The target is RNA 2',3'-cyclic phosphodiesterase from Bacillaceae, and the sequence shown may be one domain of it.

Target sequence: MEKNPHYFLAVRLPKEAKQLLHEKAEQLKSELKFARWVHPEDYHITLAFLGNASCSQLNRTKELVQKNINGTSVFSLTIQHFGTFGRKDSPRIFWAGLHKEERLHQLRNLVFSACEKAGFQLETRPFSPHITLARKWTGSSSFSPVFLTENNSIEKEPITFEAKDVVLYQTHFEKTPKYEAVATFPLLTE

Starting binder, a minibinder of 65 residues: MSEEEKYVLRYAEFFTEQNGFENLDEIKIVASAKDEDGYSYYLVKLGDEFRLFIPGIGLVPLRRL

Co-folded model of the target and the binder:
């Protein structure tokens, strides 16, 4: 078993959305010099970051997440812009953003509450849904935020997909892809 | 840098990425202390904010005393 594994709950993208988003990321690599580009199988929208967890905490988390999200229906999400976290001239994170969708916030609240009841002390910052594409700017010149607005193909060709399940992921720092689905919680299909 | 400190910094990178820390210019350990049982606690700077890394729990907000 890996020493000090990390766990988090997330919405995963279906295969077709991962492929489409990956194609857009590949188009950007020649212009955007980031140290690490995320493997498309690792694309996700984090709902709750748990960090380390005991078997007992994980078992309770699985029970409470299943209970809290029971009856939640599948819903659509649309990837429609890019953004960054970190310094504007040297961002740490390059991400794909989503059209505002209240049902995603409602799902996050159910999952977040379940994790709190399972005993985790979670980060309380406002929920900022995003899909990480790359990490750590390494370009010789400053990152230009104007790039995000001038030639943004994702705004012209947004990616719409269904959120179909919540996944409990384990992080394997030494692997690519690095996230293993250790539990899956399907949403209700009508 | 110790293996534990490398782990704490890696934890902080994923923690800030996944929790959407927007104006994060720096991640670093600014202080540490051991308890009587030898467990280390780390004060971690996340841009203009600080969190305490507690063994077995992770990064938590500083509580005003």
């Amino acid at each position: 078993m890996e020493k000090n594994p990390h766990y988090f709950l997330a919405v995963r993208l279906p295969k077709e959305a991962k492929q489409l988003l990956h194609e857009k990321a590949e188009q950007l690599k020649s212009e955007l010099k980031f140290a690490r580009w995320v493997h498309p199988e690792d694309y996700h929208i984090t709902l709750a970051f748990l960090g380390n967890a005991s078997c007992s905490q994980l078992n309770r988390t699985k029970e409470l997440v299943q209970k809290n999200i029971n009856g939640t229906s599948v819903f659509s999400l649309t990837i429609q812009h890019f953004g960054t976290f970190g310094r504007k001239d040297s961002p740490r994170i390059f991400w794909a953003g989503l059209h505002k969708e209240e049902r995603l916030h409602q799902l996050r609240n159910l999952v977040f509450s379940a994790c709190e009841k399972a005993g985790f002390q979670l980060e309380t910052r406002p929920f900022s849904p995003h899909i990480t594409l790359a990490r750590k700017w390494t370009g010789s010149s400053s990152f230009s935020p104007v790039f995000l607005t001038e030639n943004n193909s994702i705004e012209k060709e947004p990616i719409t997909f269904e959120a179909k399940d919540v996944v409990l992921y384990q992080t394997h720092f030494e692997k690519t892809p690095k996230y293993e689905a250790v539990a899956t919680f399907p949403l209700l299909t009508e | 840098m110790s293996e534990e400190e490398k782990y704490v910094l890696r934890y902080a990178e994923f923690f800030t990425e996944q929790n959407g820390f927007e104006n994060l210019d720096e991640i670093k350990i600014v202080a540490s202390a051991k308890d009587e049982d030898g467990y280390s606690y780390y004060l971690v700077k996340l841009g203009d904010e600080f969190r305490l890394f507690i063994p077995g729990i992770g990064l938590v907000p500083l509580r005003r005393l």

Every structure here, and every effect on binding, is computed by a structure prediction model and not measured in a laboratory.

The first trial makes two changes to the starting design, Arg10 to Lys and Arg51 to Tyr. Arg10 sits on the binder's first helix and packs against the target's Phe173. Arg51, on the third strand, forms a salt bridge with the target's Glu123 but also lies close to the target's Arg125, which carries the same charge. The pair is computed to be favorable, so both changes are carried forward and this design becomes the incumbent. Lys10 still packs against Phe173, Tyr51 makes a hydrogen bond to Glu123, and the binder's Tyr7 now also touches the target's Lys3. Removing a positive charge from beside Arg125 may help, though the trial cannot divide the credit between the two changes.

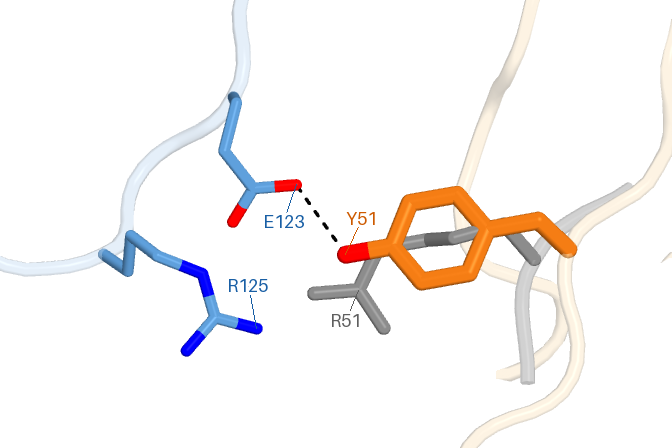
Arg51 to Tyr, with the old side chain in gray, the new one in orange, and the target's Glu123 and Arg125 in blue. In every panel, a dashed line is a polar contact in that particular model; some don't hold up in repeat predictions, and the text doesn't count them.

The second trial works in the loop after the helix, with Leu24 to Asp and Asp25 to Gln. In the incumbent, Leu24 packs on the target's Arg92 and Asp25 on its Arg87. Together the changes are computed to be unfavorable, and the incumbent stays. Asp24 now leans on Arg87, Gln25 only grazes Arg92, and Tyr7 loses its contact with Lys3. An acid among arginines looks sensible on charge alone, so the contacts don't fully explain the result. The loss of an apolar side chain at 24 is one possible cause.

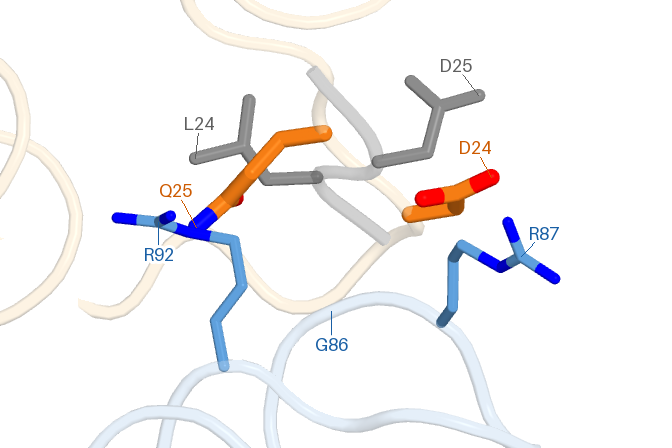
Leu24 to Asp and Asp25 to Gln, beside the target's Gly86, Arg87 and Arg92.

The third trial changes two aromatic residues on the helix, Tyr7 to Ser and Tyr11 to Asn. Tyr7 packs on the target's Lys3 and hydrogen-bonds to His6, Asn52 and the backbone of Asn4. Tyr11 packs on His6, Phe49 and Gly51. With both replaced, the modelled interaction gets much weaker, and the incumbent is kept. The model doesn't settle on a reliable placement for either new side chain, so there are no new contacts to read. The likely reason is size: Ser and Asn are too small to replace the broad surface of two tyrosines.

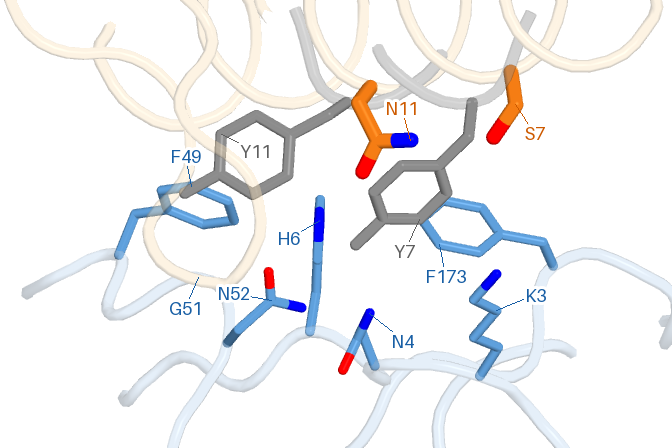
Tyr7 to Ser and Tyr11 to Asn, with the target's Lys3, Asn4, His6, Phe49, Gly51, Asn52 and Phe173.

The fourth trial pairs Lys10 to Leu on the helix with Ile27 to Trp on the first strand. Lys10 packs on the target's Phe173, and Ile27 packs on Arg92. This combination is computed to be strongly unfavorable, so neither change is kept. Leu10 still packs on Phe173, while Trp27 finds no lasting contact with the target. Elsewhere, the binder's Glu13 gains a salt bridge with Arg92 and Leu24 reaches Phe85, but Asp25 leaves Arg87 and Tyr51 loses its hydrogen bond to Glu123. A bulky Trp may disturb its surroundings, but the contacts can't say which change does the harm.

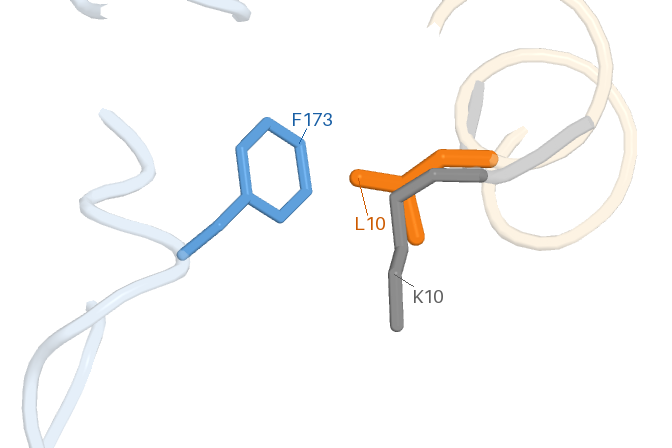
Lys10 to Leu, next to the target's Phe173.

The fifth trial makes the changes Gly20 to Tyr and Arg64 to Trp. Gly20, in the loop just after the helix, lightly touches the target's Phe85, Arg125, Ser128 and His130. Arg64, in the loop near the end of the chain, hydrogen-bonds to the backbone of Leu122. The modelled interaction becomes far weaker, and the incumbent stands. The whole binder shifts on the target: Tyr20 packs on Arg92, Trp64 touches nothing steadily, Tyr7 loses its hydrogen bonds to His6 and the backbone of Asn4, and Phe15 comes away from Glu123. Glu17 does pack on Arg135. One plausible reading is that a large ring has no room where glycine had no side chain at all, but Trp64 may share the blame.

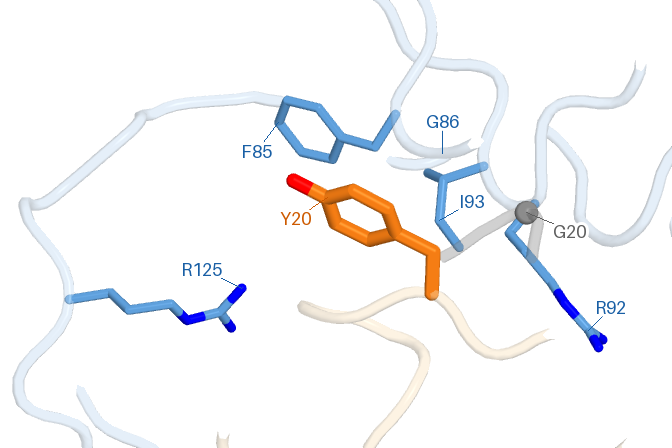
Gly20 to Tyr, with the old binder laid onto the new pose and the target's Phe85, Gly86, Arg92, Ile93 and Arg125 shown.

The sixth trial returns to Gly20, now changed to Ala, together with Leu24 to Val. The starting contacts are those already met: Gly20 brushes Phe85 and its neighbors, and Leu24 packs on Arg92. The model rates this pair as favorable, and the design carrying both changes is the new incumbent. Ala20 packs on Phe85, while Val24 touches Gly86 and Arg92 only lightly. On the helix, Tyr7 gains packing on Phe173 and loses its hydrogen bond to His6, and Phe14 adds contacts with Arg135 and Tyr179. A small apolar group at 20 probably suits the space beside Phe85, but the two changes come together and their shares are unknown.

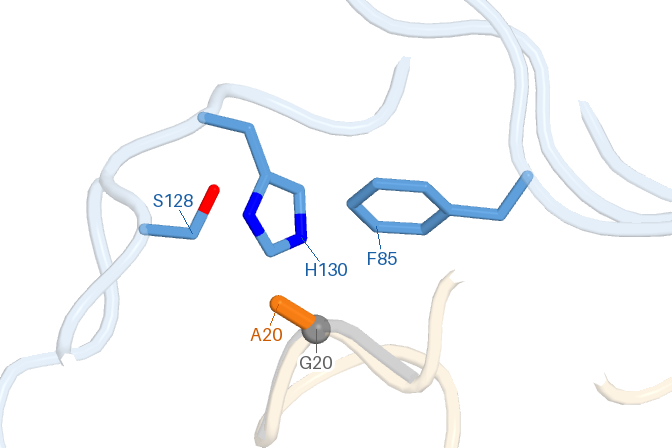
Gly20 to Ala, near the target's Phe85, Ser128 and His130.

The seventh trial is a single change, Tyr51 to Phe, on the third strand. Tyr51 hydrogen-bonds to the target's Glu123. Binding is computed to be about the same without that bond, and the incumbent remains. Phe51 merely skims Glu123. Because nothing else is changed, the trial suggests that this hydrogen bond contributes little. It also fits the idea that what mattered at 51 was losing the arginine's charge, not gaining a hydroxyl.

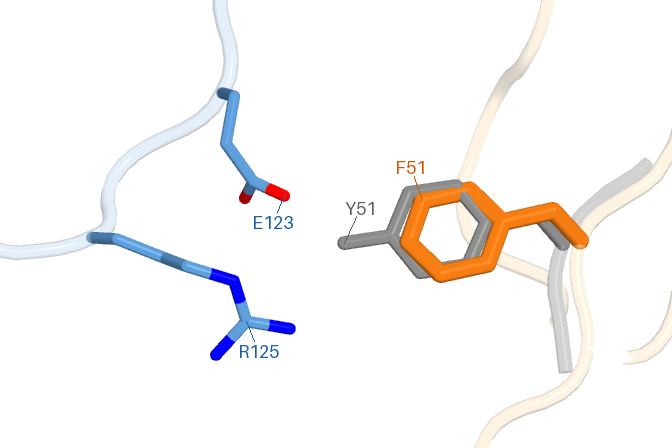
Tyr51 to Phe, with the target's Glu123 and Arg125.

The eighth trial is also a single change, Glu17 to Lys, on the helix. Glu17 is busy: it packs on the target's Ile93 and Thr132, hydrogen-bonds to Thr132, forms a salt bridge with Arg135, and its backbone hydrogen-bonds to His130. The change is computed to be highly unfavorable and is dropped. The model gives no dependable position for Lys17, so its new contacts can't be described. Charge offers a simple inference: a lysine here would put a positive group where the target already presents Arg135.

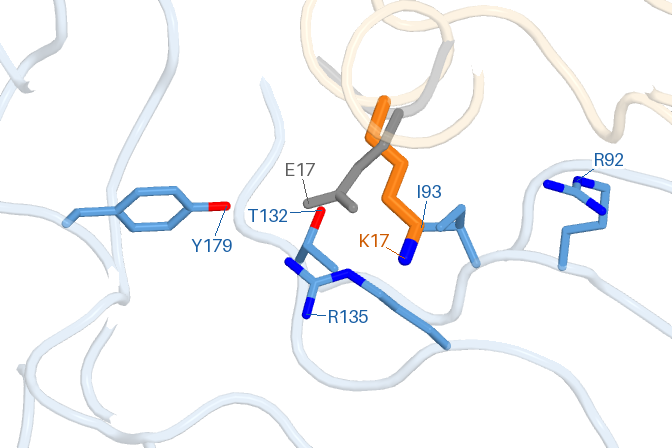
Glu17 to Lys, laid onto the earlier design's pose, with the target's Arg92, Ile93, Thr132, Arg135 and Tyr179.

The ninth trial changes Phe14 to Glu, again alone and again on the helix. Phe14 packs on the target's Arg135, Phe173, Lys178 and Tyr179. With glutamate in its place the modelled interaction gets stronger, so the change is kept and the incumbent now carries Glu14. The new side chain forms salt bridges with Arg135 and Lys178, hydrogen-bonds to Tyr179, and still packs on Phe173 and Tyr179. Tyr7 also regains its hydrogen bond to His6 and packs on that residue. The likely reason is that a negative charge suits a spot flanked by two positive ones.

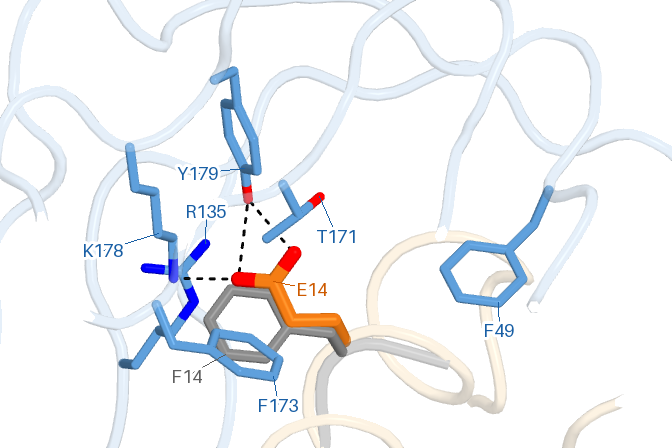
Phe14 to Glu, among the target's Phe49, Arg135, Thr171, Phe173, Lys178 and Tyr179.

The tenth trial combines Asn19 to Lys, near the end of the helix, with Ile57 to Glu on the fourth strand. Asn19 packs on the target's Glu123, and Ile57 pairs backbone to backbone with Asn52. The two changes together are predicted to weaken binding greatly, and the incumbent holds. Yet Lys19 packs on both Phe49 and Glu123, and Glu57 keeps its backbone pairing and adds another backbone hydrogen bond to Asn52. The losses are at other binder positions: Phe15 and Phe21 leave Glu123, and Thr16 loses its hydrogen bond to Arg92. The direct contacts don't explain so large a drop, nor do they show which change causes it.

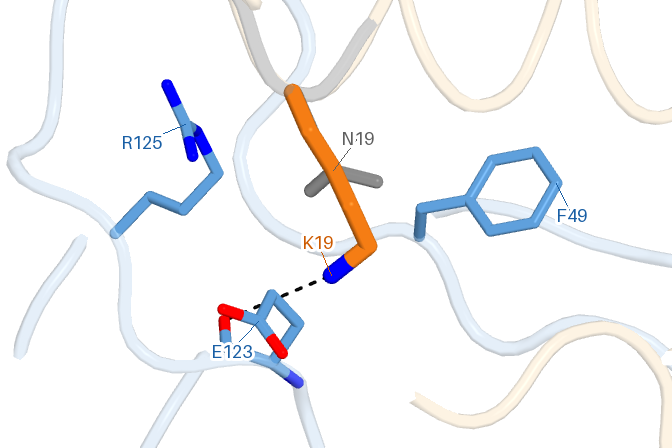
Asn19 to Lys, with the target's Phe49, Glu123 and Arg125.

The eleventh trial changes two loop residues, Glu22 to Trp and Asp25 to His. Glu22 packs on the target's Phe85 and pairs backbone to backbone with Gly86, while Asp25 packs on Arg87. The computed binding hardly moves, and the incumbent stays. Trp22 keeps the backbone pairing and the packing on Phe85 and also reaches Trp95, and His25 still packs on Arg87. The added aromatic contact brings no visible benefit, perhaps because the backbone pairing, which doesn't depend on the side chain, matters more here.

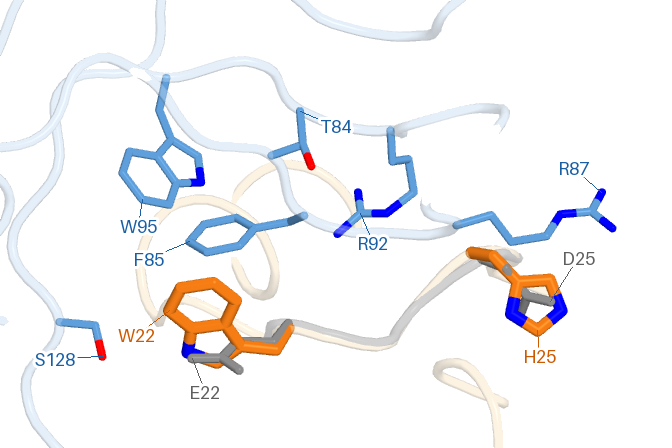
Glu22 to Trp and Asp25 to His, with the target's Thr84, Phe85, Arg87, Arg92, Trp95 and Ser128.

The twelfth trial tries Glu14 to Asp and Arg64 to Glu. Glu14 holds the salt bridges with Arg135 and Lys178 and the contacts with Phe173 and Tyr179; Arg64 hydrogen-bonds to the backbone of Leu122. The model sees no real difference, so the incumbent is unchanged. Asp14 keeps its packing on Phe173 and its hydrogen bond to Tyr179 but loses both salt bridges, and Glu64 only skims Gln121 and Thr124. Gln18 gains a hydrogen bond to His44, while Thr16 and the backbone of Val24 each lose one to Arg92. Asp keeps the negative charge on a shorter side chain, which may be enough near Arg135 and Lys178.

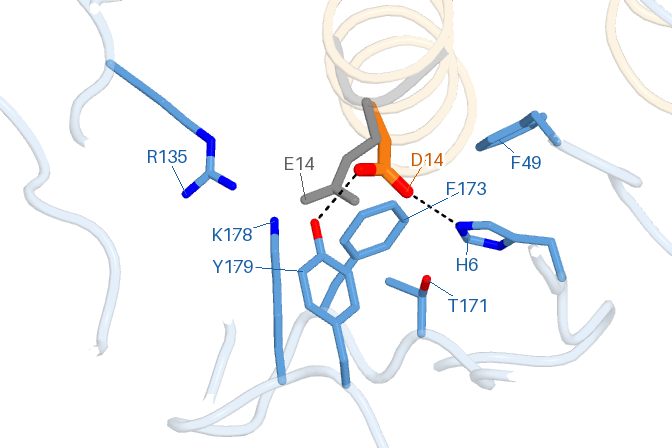
Glu14 to Asp, with the target's His6, Phe49, Arg135, Thr171, Phe173, Lys178 and Tyr179.

The thirteenth trial revisits Glu17, changing it alone to Tyr. What is at stake is the same set of contacts with Ile93, Thr132, His130 and Arg135. The change is computed to be unfavorable, and the incumbent keeps its glutamate. Tyr17 packs on Thr132 and Arg135 but forms none of the old hydrogen bonds and no salt bridge. Glu13 takes up a salt bridge with Arg135, and Gln18 hydrogen-bonds to His44 and Tyr179, while Tyr7 loses its contacts with His6 and Asp25 leaves Arg87. A neutral ring can't replace the charge that glutamate offers Arg135, which is the probable cost.

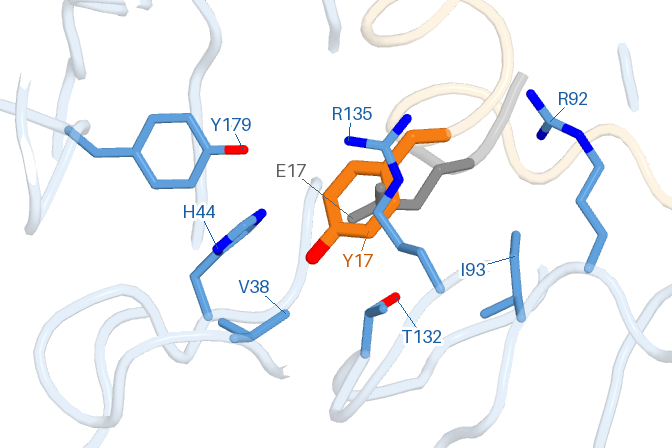
Glu17 to Tyr, with the target's Val38, His44, Arg92, Ile93, Thr132, Arg135 and Tyr179.

The fourteenth trial repeats Glu17 to Tyr and adds Tyr7 to Thr. In the incumbent, Tyr7 hydrogen-bonds to His6, Asn52 and the backbone of Asn4 and packs on His6 and Phe173. The modelled interaction gets far weaker, and both changes are discarded. Thr7 has no steady contact with the target, and Tyr17 packs on Arg92, Ile93 and Arg135. Gln18 again gains hydrogen bonds to His44 and Tyr179 but gives up its packing on Thr46, and Asp25 again leaves Arg87. Since Glu17 to Tyr alone costs less, the extra loss points to Tyr7, whose large aromatic ring a small threonine can't replace.

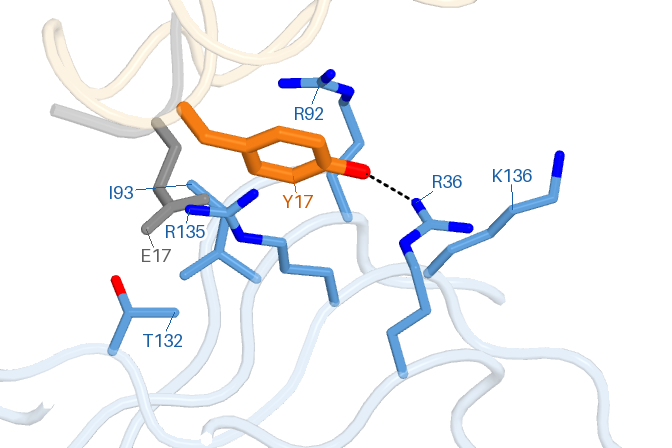
Glu17 to Tyr in the design that also carries Tyr7 to Thr, with the target's Arg36, Arg92, Ile93, Thr132, Arg135 and Lys136.

The fifteenth trial makes the changes Asp25 to Gln, in the loop, and Glu49 to Ala, on the third strand. Asp25 packs on the target's Arg87, and Glu49 forms a salt bridge with Arg125. Computed binding is essentially level, and the incumbent stays in place. Gln25 still packs on Arg87 and hydrogen-bonds to the backbones of Arg87 and Ser90; Ala49 touches nothing steadily, and Val24 loses its packing on Arg92. The salt bridge from 49 therefore seems to add little, unless the new bonds from Gln25 make up for it.

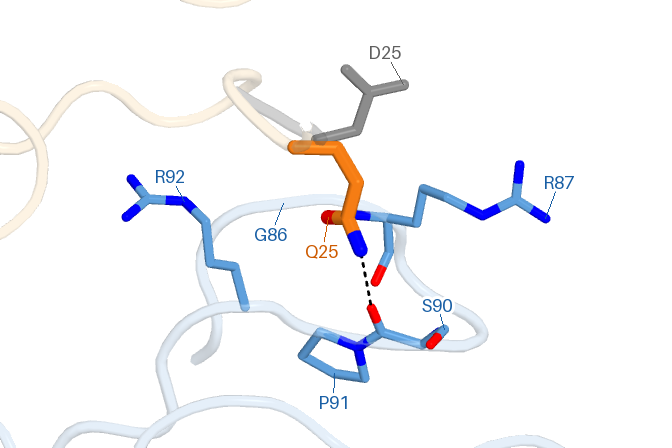
Asp25 to Gln, with the target's Gly86, Arg87, Ser90, Pro91 and Arg92.

The sixteenth trial changes two helix residues, Glu3 to Leu and Phe15 to Arg. Glu3 grazes the target's Met1, and Phe15 packs on Phe49 and Glu123. The pair is computed to be unfavorable, and the incumbent is retained. Arg15 packs on Phe49 and forms a salt bridge with Glu123, while Leu3 has no lasting contact. Glu14, however, turns to His6, Phe49 and Thr171 and gives up its salt bridges with Arg135 and Lys178 and its hydrogen bond to Tyr179. The gain at 15 may not repay the losses around 14, though the effect of Leu3 isn't separated.

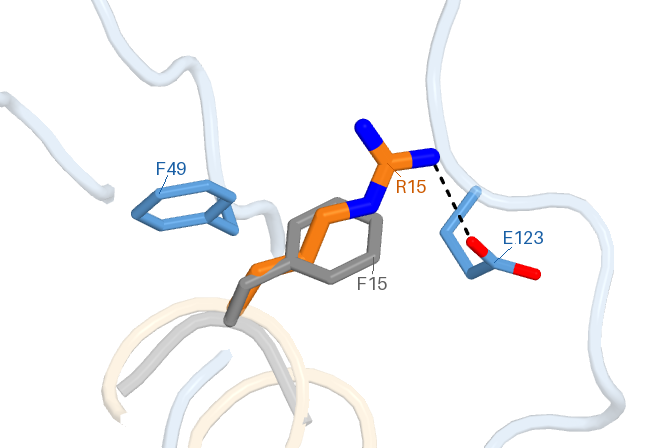
Phe15 to Arg, with the target's Phe49 and Glu123.

The seventeenth trial changes both helix tyrosines again, Tyr7 to Gln and Tyr11 to His. Tyr7 has the contacts just described, and Tyr11 packs on the target's His6, Phe49 and Gly51. The modelled interaction is much weaker, and the incumbent stands. Gln7 makes no steady contact, and His11 packs on and hydrogen-bonds to His6 but no longer reaches Phe49 or Gly51. Glu13 loses a salt bridge with Arg36, and Glu14 again swaps its salt bridges with Arg135 and Lys178 for contacts with His6, Phe49 and Thr171. Polarity alone evidently doesn't stand in for the tyrosines, probably because their aromatic surface is also needed.

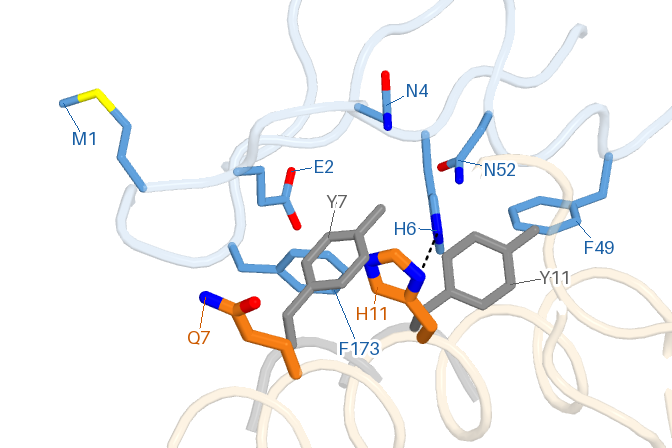
Tyr7 to Gln and Tyr11 to His, with the target's Met1, Glu2, Asn4, His6, Phe49, Asn52 and Phe173.

The best design overall is the incumbent from the ninth trial. It differs from the start by Lys10, Glu14, Ala20, Val24 and Tyr51, and its predicted binding is far better.

Final binder: MSEEEKYVLKYAEEFTEQNAFENVDEIKIVASAKDEDGYSYYLVKLGDEFYLFIPGIGLVPLRRL

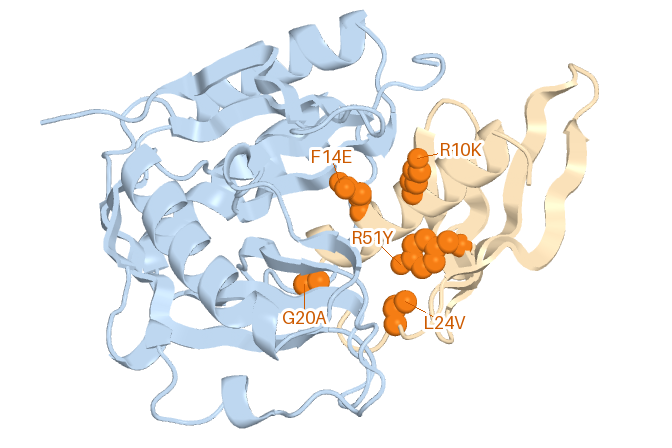
The whole final complex, with the target in pale blue, the binder in pale orange, and the side chains that differ from the start as orange spheres.

The predictions favor a binder whose first helix carries most of the interface. Position 7 wants a tyrosine, which both packs and hydrogen-bonds around the target's His6, Asn4 and Asn52; Ser, Thr and Gln all fare much worse there, each alongside another change. Tyr11 looks just as valuable beside His6 and Phe49, but it is never changed without Tyr7, so its own share is unknown. Position 17 wants glutamate facing Arg135 and Thr132: as single changes, Tyr is worse and Lys far worse. Position 14 also favors an acid, near Arg135 and Lys178, where Glu improves on Phe and Asp seems to serve about as well.

Position 20 appears to want something small and apolar beside Phe85, and position 24 a modest apolar residue near Arg92, though both readings rest on paired changes. Phe15 is best left alone on present evidence, and Lys10 is a reasonable choice against Phe173, again without a clean test. Positions 22, 25, 49 and 51 are more forgiving, so effort spent there may return little.

What to avoid, on these predictions, is positive charge facing Arg135, small or merely polar replacements for the helix tyrosines, and probably bulk at position 20. The broader lesson is that a new contact is not in itself a gain: several changes add one and still leave the computed binding level or weaker.